A minibinder against a DUF4160 domain-containing protein

The binder covers a surface of a bacterial DUF4160 domain-containing protein where a helical stretch lies beside a strand and its adjoining loop. Phenylalanines give this surface a hydrophobic patch, with acidic and basic side chains around it.

Target sequence: MQKSGLCYEKFVTNEMPMPTVLLLLGWRLFFYANEGSEPIHIHCRKGDMECKFWLNTQSFDIEEAFSFNVTRAEKRVIRKIIFEHFEYIEKQWELFQGGRNEKTRR

Starting binder, 87 residues: DENEEDNITILVDLYFGKTSESTKKRRLRRVARLAGKNVKKIIDLARKEVEKKYKKASKKEKKETAGNAKKFEEYLKAAEELAKELQ

Modelled complex:
Amino acid sequence: MQKSGLCYEKFVTNEMPMPTVLLLLGWRLFFYANEGSEPIHIHCRKGDMECKFWLNTQSFDIEEAFSFNVTRAEKRVIRKIIFEHFEYIEKQWELFQGGRNEKTRR
Amino acid sequence: DENEEDNITILVDLYFGKTSESTKKRRLRRVARLAGKNVKKIIDLARKEVEKKYKKASKKEKKETAGNAKKFEEYLKAAEELAKELQ
Repeated sequence: MQKSGLCYEKFVTNEMPMPTVLLLLGWRLFFYANEGSEPIHIHCRKGDMECKFWLNTQSFDIEEAFSFNVTRAEKRVIRKIIFEHFEYIEKQWELFQGGRNEKTRR
Repeated sequence: DENEEDNITILVDLYFGKTSESTKKRRLRRVARLAGKNVKKIIDLARKEVEKKYKKASKKEKKETAGNAKKFEEYLKAAEELAKELQ
């Protein structure tokens, strides 16, 4: 534990462990900071509903990794959001991963 | 079903969306591959949904997208032709 008063370490940190990508129609779409080398994906949450989708960027498709408490109607909503914002999610993923990977090389 | 709903969403966004041409090509390939023989049905449903969404659109969005119909129909024709090639 390196939390010591006012002199917080300025090393590269995961200051936003769950950065928000989009907020739409009550859905929060986000990444987890420490997922390493996983393929591109998006986590989604609305109330007690949670789901995760893999993005297949070559085929322009999504694959459900899991869903929990998601109603049929809300699944249609979240899938529509993901497809409508697909390129934006791709860009945010690259920026998020790119910022993390720059620490090793150019 | 979900594939049908997803394909309709994807086609509708060709009218309203501001995506790159490479993304639009990916979208068309996905629609053609998964719709297959149903591509004409999917296209007809997408046209209806575009019309419905456009009627409800804001004045600003209507102005911004009013000229998109010709290119939209070109995309729909491309999806139909690609679906034939993949059969």

At the start, the binder's first helix rests I10 against the target's F60 and F83, while its E5 and D6 pair with the target's R76 and R79. The second helix lays R26, R27 and R30 against target F60. Every structure and binding effect described here is predicted by computation rather than measured. Each design is compared with the template, the best design up to that point, and all mutations are in the binder.

The first design carries T19I, in the loop between these helices, and its predicted affinity is higher. Threonine and isoleucine both only graze target E87, so the local contact explains little. Elsewhere, binder R27 gains a hydrogen bond to the backbone of target F83, which suggests an indirect benefit. T19I joins the template.

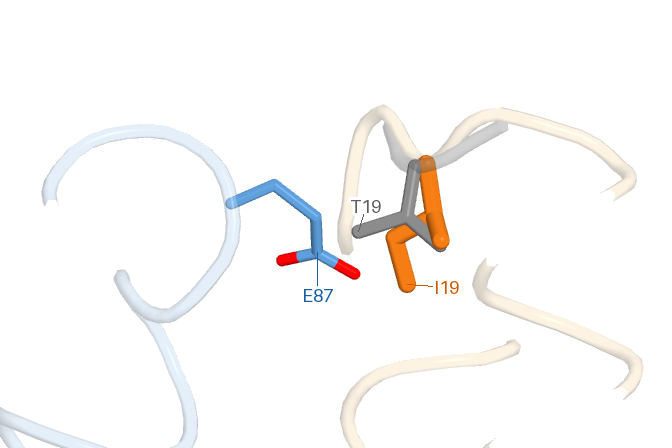
The T19I mutation, with the old side chain in gray, the new one in orange and target E87 in blue. In every panel, a dashed line is a polar contact in that particular model; the description keeps to bonds found in a majority of the models.

With L34M, in the second helix, predicted binding is greatly reduced. The leucine makes only glancing contact with target D61, yet with methionine the binder cannot be placed reliably. That contact does not explain the loss, though the branched leucine may help support the binder's own fold. L34 stays.

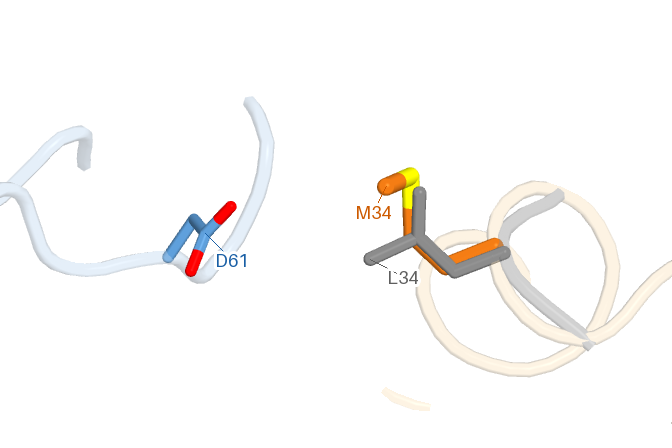
L34M near target D61, with the variant overlaid on the template.

R26V, also in the second helix, gives much lower predicted affinity. The arginine hydrogen-bonds to the target's backbone at T57, lies against its F60 and forms a salt bridge with its E90. Valine has neither the reach nor the polar groups to do the same, a likely reason why no dependable binding mode emerges. The template keeps R26.

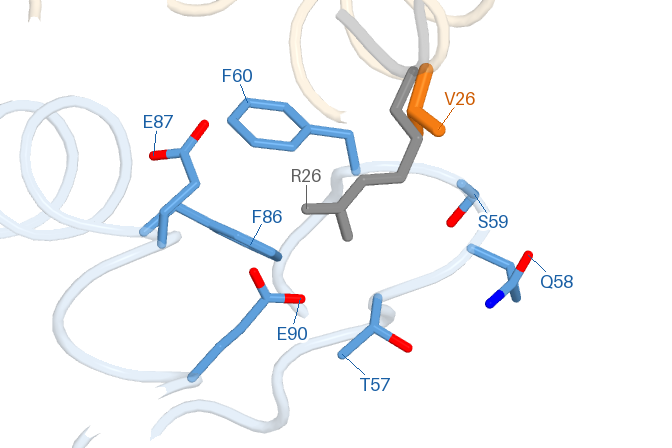
R26V overlaid on the template complex, with target residues including T57, F60 and E90.

The mutation D6S, in the first helix, sharply reduces predicted binding. Aspartate pairs with target R79 and sits against target F83. The small, neutral serine holds no lasting contact, and the binder docks differently, so the charge pair probably helps to position this helix. D6 is retained.

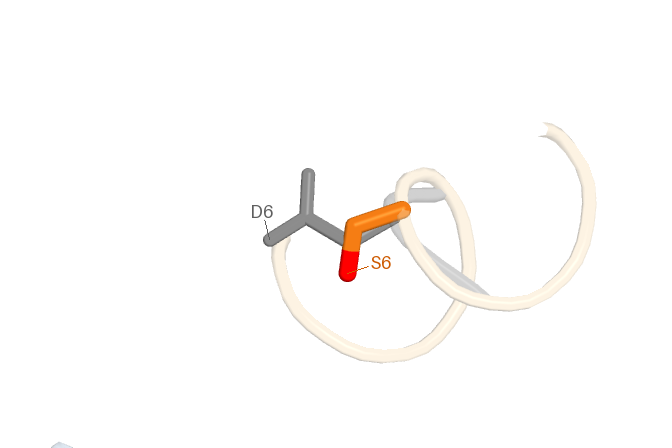
D6S with the two binders superimposed and no target residue drawn.

For T9I, a turn farther along the first helix, predicted affinity is lower. Both side chains lie against target K80, so the contacts offer no clear cause. Threonine's smaller size and hydroxyl group may better suit a place beside a lysine, and it remains in the template.

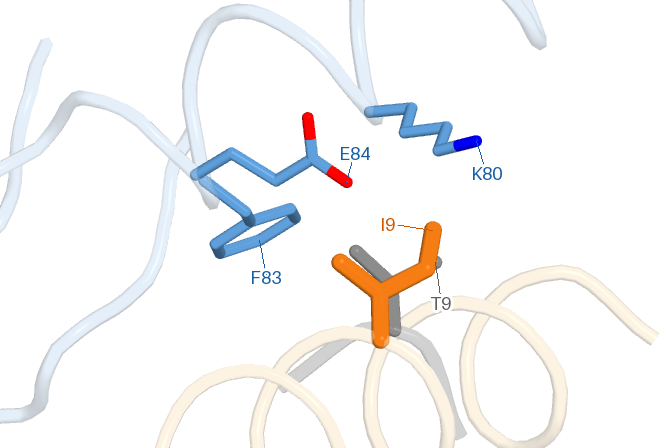
T9I beside target K80, F83 and E84.

E2Q changes the beginning of the first helix, and predicted binding is strongly reduced. In the template, the glutamate rests on target R79 and forms a salt bridge with it, whereas glutamine finds no steady partner. Losing the charge may contribute, although this design alone cannot show that the position requires an acid. The mutation is dropped.

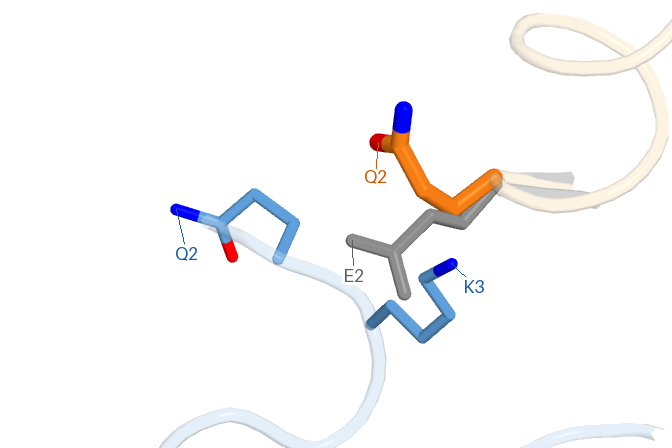
E2Q with the two binders superimposed, shown with the target's own Q2 and K3.

A design with R27K, in the second helix, has far lower predicted affinity. The arginine lies on target F60, hydrogen-bonds to the backbone of target F83 and pairs with target E87. Lysine keeps the charge but sustains none of these contacts, and the binder sits differently. Positive charge alone appears insufficient here, and R27 stays.

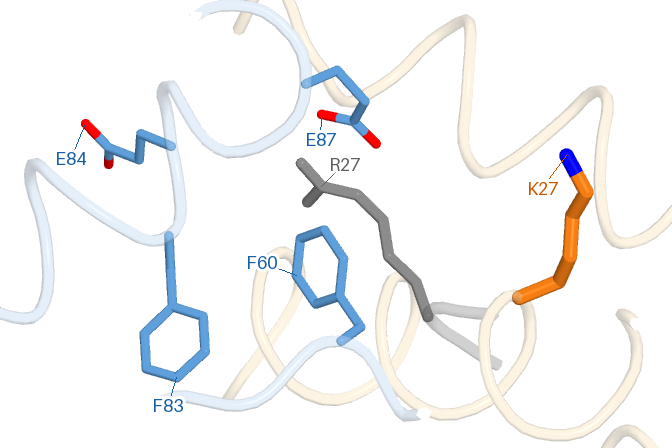
R27K with target F60, F83, E84 and E87.

When the second helix carries R26S, predicted binding is greatly reduced. Serine is too short to span the target's T57, F60 and E90 as arginine does, and the model of the complex is uncertain. A small polar residue thus fares like the small nonpolar valine, which points to the missing arginine as the cause. The template is unaltered.

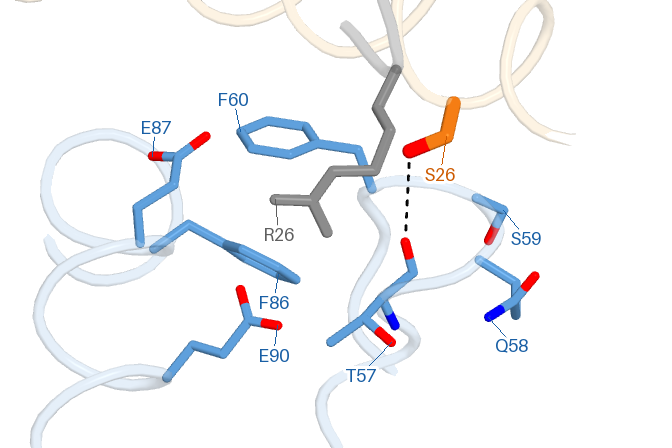
R26S among target residues including T57, F60 and E90.

With R33V, later in the second helix, predicted affinity is much lower. The arginine only brushes target S59, while the valine lies against target F60 and F83 in a rearranged complex. A hydrophobic residue here may draw the aromatic patch toward another part of the binder, at the expense of the original interface. R33 is kept.

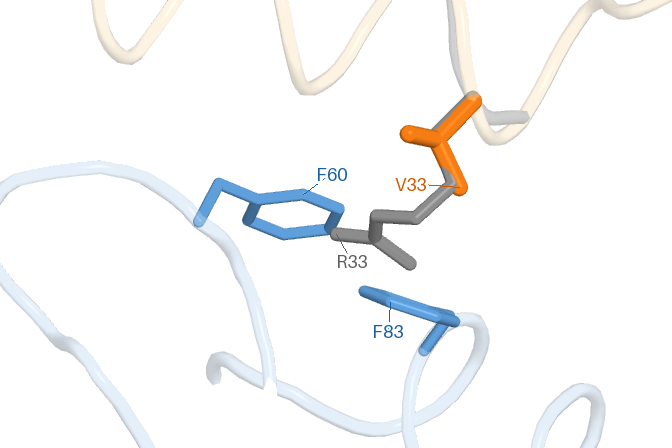
R33V and target F60 and F83, with the two binders superimposed.

The next design combines E2W in the first helix with R33S in the second, and predicted binding is sharply reduced. It removes both the glutamate that pairs with target R79 and the arginine near target S59, and yields no trustworthy arrangement of the two proteins. The effects cannot be separated, and neither mutation is kept.

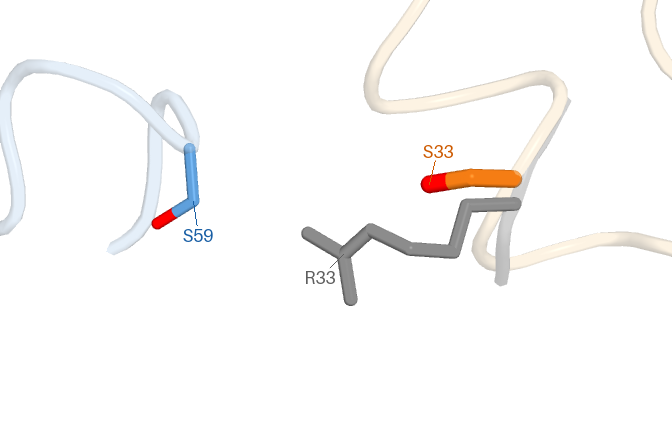
R33S near target S59, with the variant overlaid on the template.

Together, E2T and D13N in the first helix give higher predicted affinity. Threonine still rests on target R79 without the salt bridge, so that bridge is dispensable here, and lost charge cannot fully explain the E2Q result. Asparagine lies against target E84 as aspartate does, but plausibly avoids repulsion between the acids. Neither mutation can be credited alone, and both enter the template.

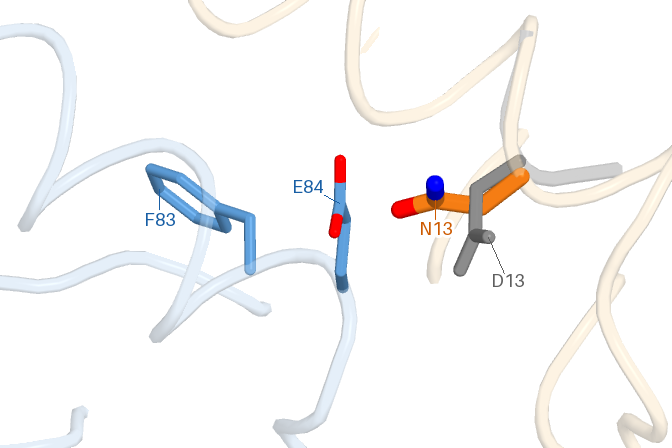
D13N beside target F83 and E84.

Back in the loop, I19Y improves predicted binding. Where isoleucine scarcely reaches target E87, tyrosine lies against it and hydrogen-bonds to the backbone of target E84. A ring tipped with a hydroxyl seems well suited to doing both. The second helix also gains contacts: binder R26 pairs with target E87, binder R27 bonds to the backbone of target E84, and binder R30 meets target F83. Y19 is carried forward.

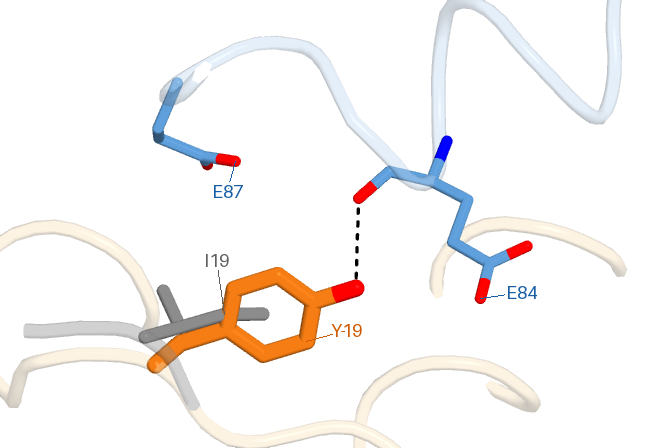
I19Y with target E84 and E87.

D6N, in the first helix, leaves predicted affinity far lower. The aspartate pairs with target R79 and touches target F83, although it also lies near the like charge of target D61. Asparagine has almost the same shape without the charge, and the binder's placement becomes unreliable. The attraction to the arginine apparently outweighs any repulsion, and D6 stays.

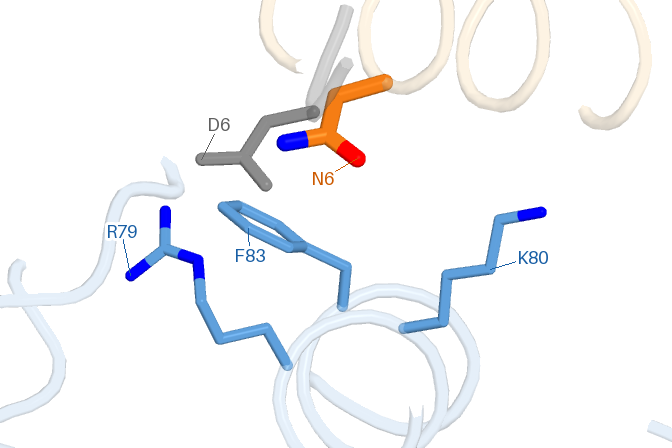
D6N with target R79, K80 and F83.

With N13H in the same helix, predicted binding is greatly reduced. Histidine lies against target E84, as asparagine does. Binder E5 gains a salt bridge to target R76 and binder T9 a contact with target E84, while binder R26 loses its bridge to target E87. The larger ring may shift the helices, but these mixed changes do not clearly account for so large a loss. N13 remains.

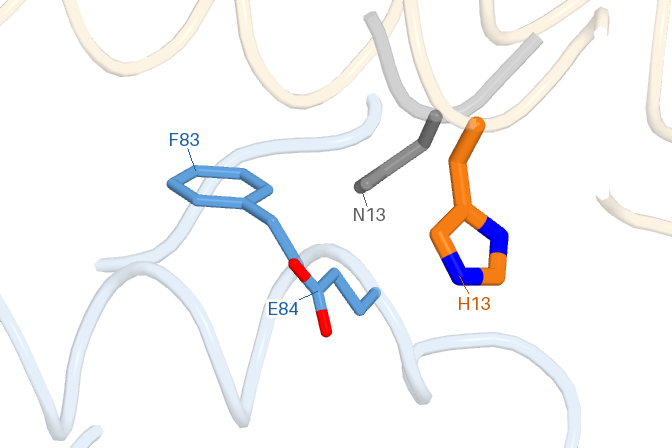
N13H beside target F83 and E84.

Another first-helix design, D6L, has much lower predicted affinity. Leucine could in principle cover target F83, but it cannot replace the aspartate's salt bridge to target R79, and no convincing complex results. This again suggests that charge matters at this position, and the template is kept.

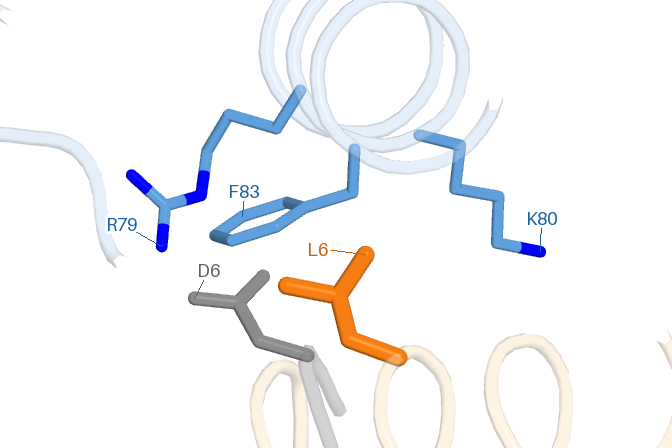
D6L with target R79, K80 and F83.

Pairing D6I in the first helix with R26Y in the second strongly reduces predicted binding. Isoleucine removes the charge facing target R79, tyrosine removes the one facing target E87 and E90, and the binder has no well-defined position. Both sites are sensitive in other designs, so either mutation could be responsible. Neither is adopted.

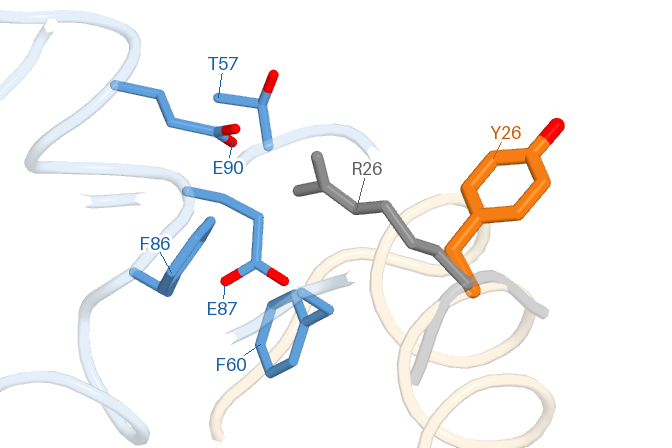
R26Y overlaid on the template complex, with target residues including T57, F60, E87 and E90.

For R33M, in the second helix, predicted affinity is far lower. In the present template the arginine hydrogen-bonds to the backbone of target S59. Methionine instead settles on target F60 and F83, with the binder docked another way. The resemblance to R33V supports the idea that a hydrophobic residue here encourages a poorer arrangement. R33 stays.

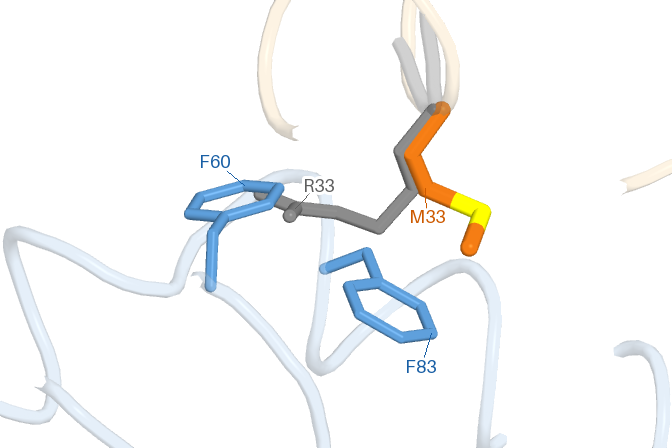
R33M and target F60 and F83, with the two binders superimposed.

With T23S and R27M, both in the second helix, predicted binding is essentially unchanged. Methionine preserves the contact with target F60 but gives up arginine's salt bridge to target E87 and its bonds to the target backbone at F83 and E84. Serine hydrogen-bonds to target E87, which threonine simply rests against, and binder S20 also bonds to that glutamate. Binder R26 loses its bridge to target E87, and binder R30 trades its bond to the target's F60 backbone and its contact with target F83 for a contact with target S59. The new hydrogen bonds may offset the losses, but the pair is not carried forward.

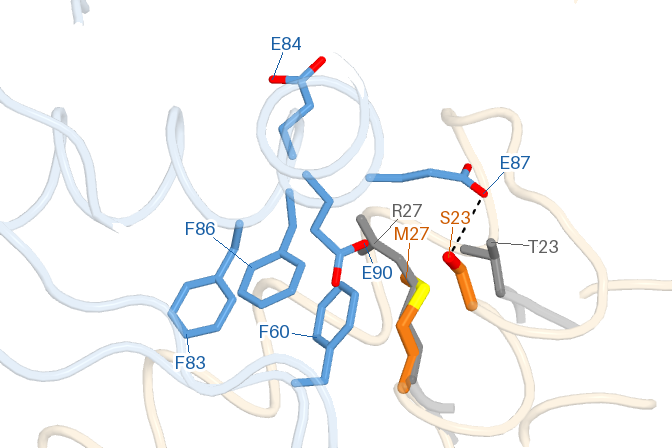
R27M and T23S with target residues including F60, F83, E84 and E87.

R27K, now made in the template containing T2, N13 and Y19, greatly reduces predicted binding. The second-helix arginine touches the target's F60, pairs with its E87 and bonds to its backbone at F83 and E84, whereas the lysine variant cannot be docked with confidence. Lysine may reproduce neither arginine's spread of hydrogen bonds nor methionine's nonpolar fit against the ring. The template keeps R27.

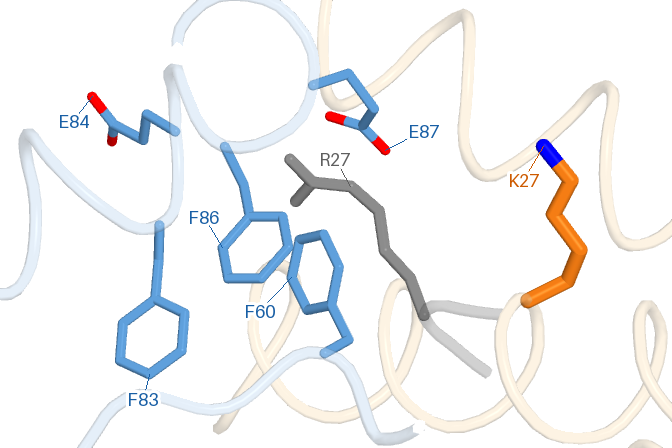
R27K among target F60, F83, E84, F86 and E87.

The best design overall is the template formed by I19Y. It differs from the start by E2T, D13N and T19Y, and its predicted affinity is much higher, with a confidently modelled interface.

Its sequence: DTNEEDNITILVNLYFGKYSESTKKRRLRRVARLAGKNVKKIIDLARKEVEKKYKKASKKEKKETAGNAKKFEEYLKAAEELAKELQ

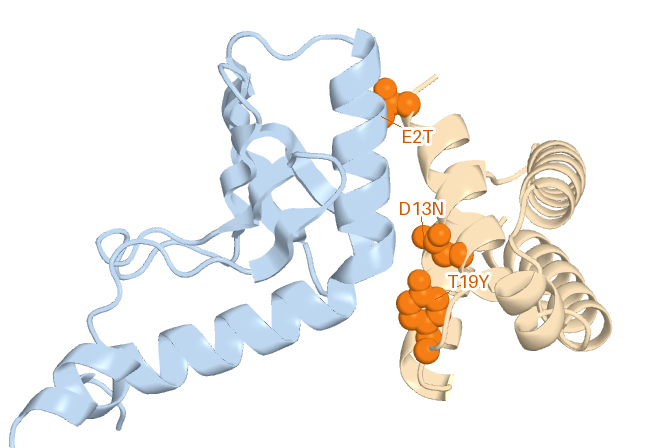
The whole final complex, with the target in pale blue, the binder in pale orange and the side chains that differ from the start as orange spheres.

Against this target, the predictions favor a binder that covers the target's F60 and F83 and meets the surrounding charges and backbone with polar partners. On the binder's first helix, this means aspartate at position 6 for target R79, with I10, which is not varied here, on the aromatic patch. Threonine is preferred to isoleucine at position 9, and the neutral T2 and N13 are favored as a pair. In the binder's loop, tyrosine at position 19 reaches target E84 and E87. Along its second helix, the predictions favor arginines at positions 26, 27 and 33, alongside the unvaried R30 that pairs with target D61. Methionine at binder position 27 is tolerated in the company of S23.

The binder changes to avoid, on these predictions, are neutral residues at position 6, short side chains at 26, hydrophobic ones at 33 and histidine at 13. Chemical similarity is a poor guide to what this interface tolerates, since E2Q, D6N, R27K and L34M all look conservative and all greatly reduce predicted binding.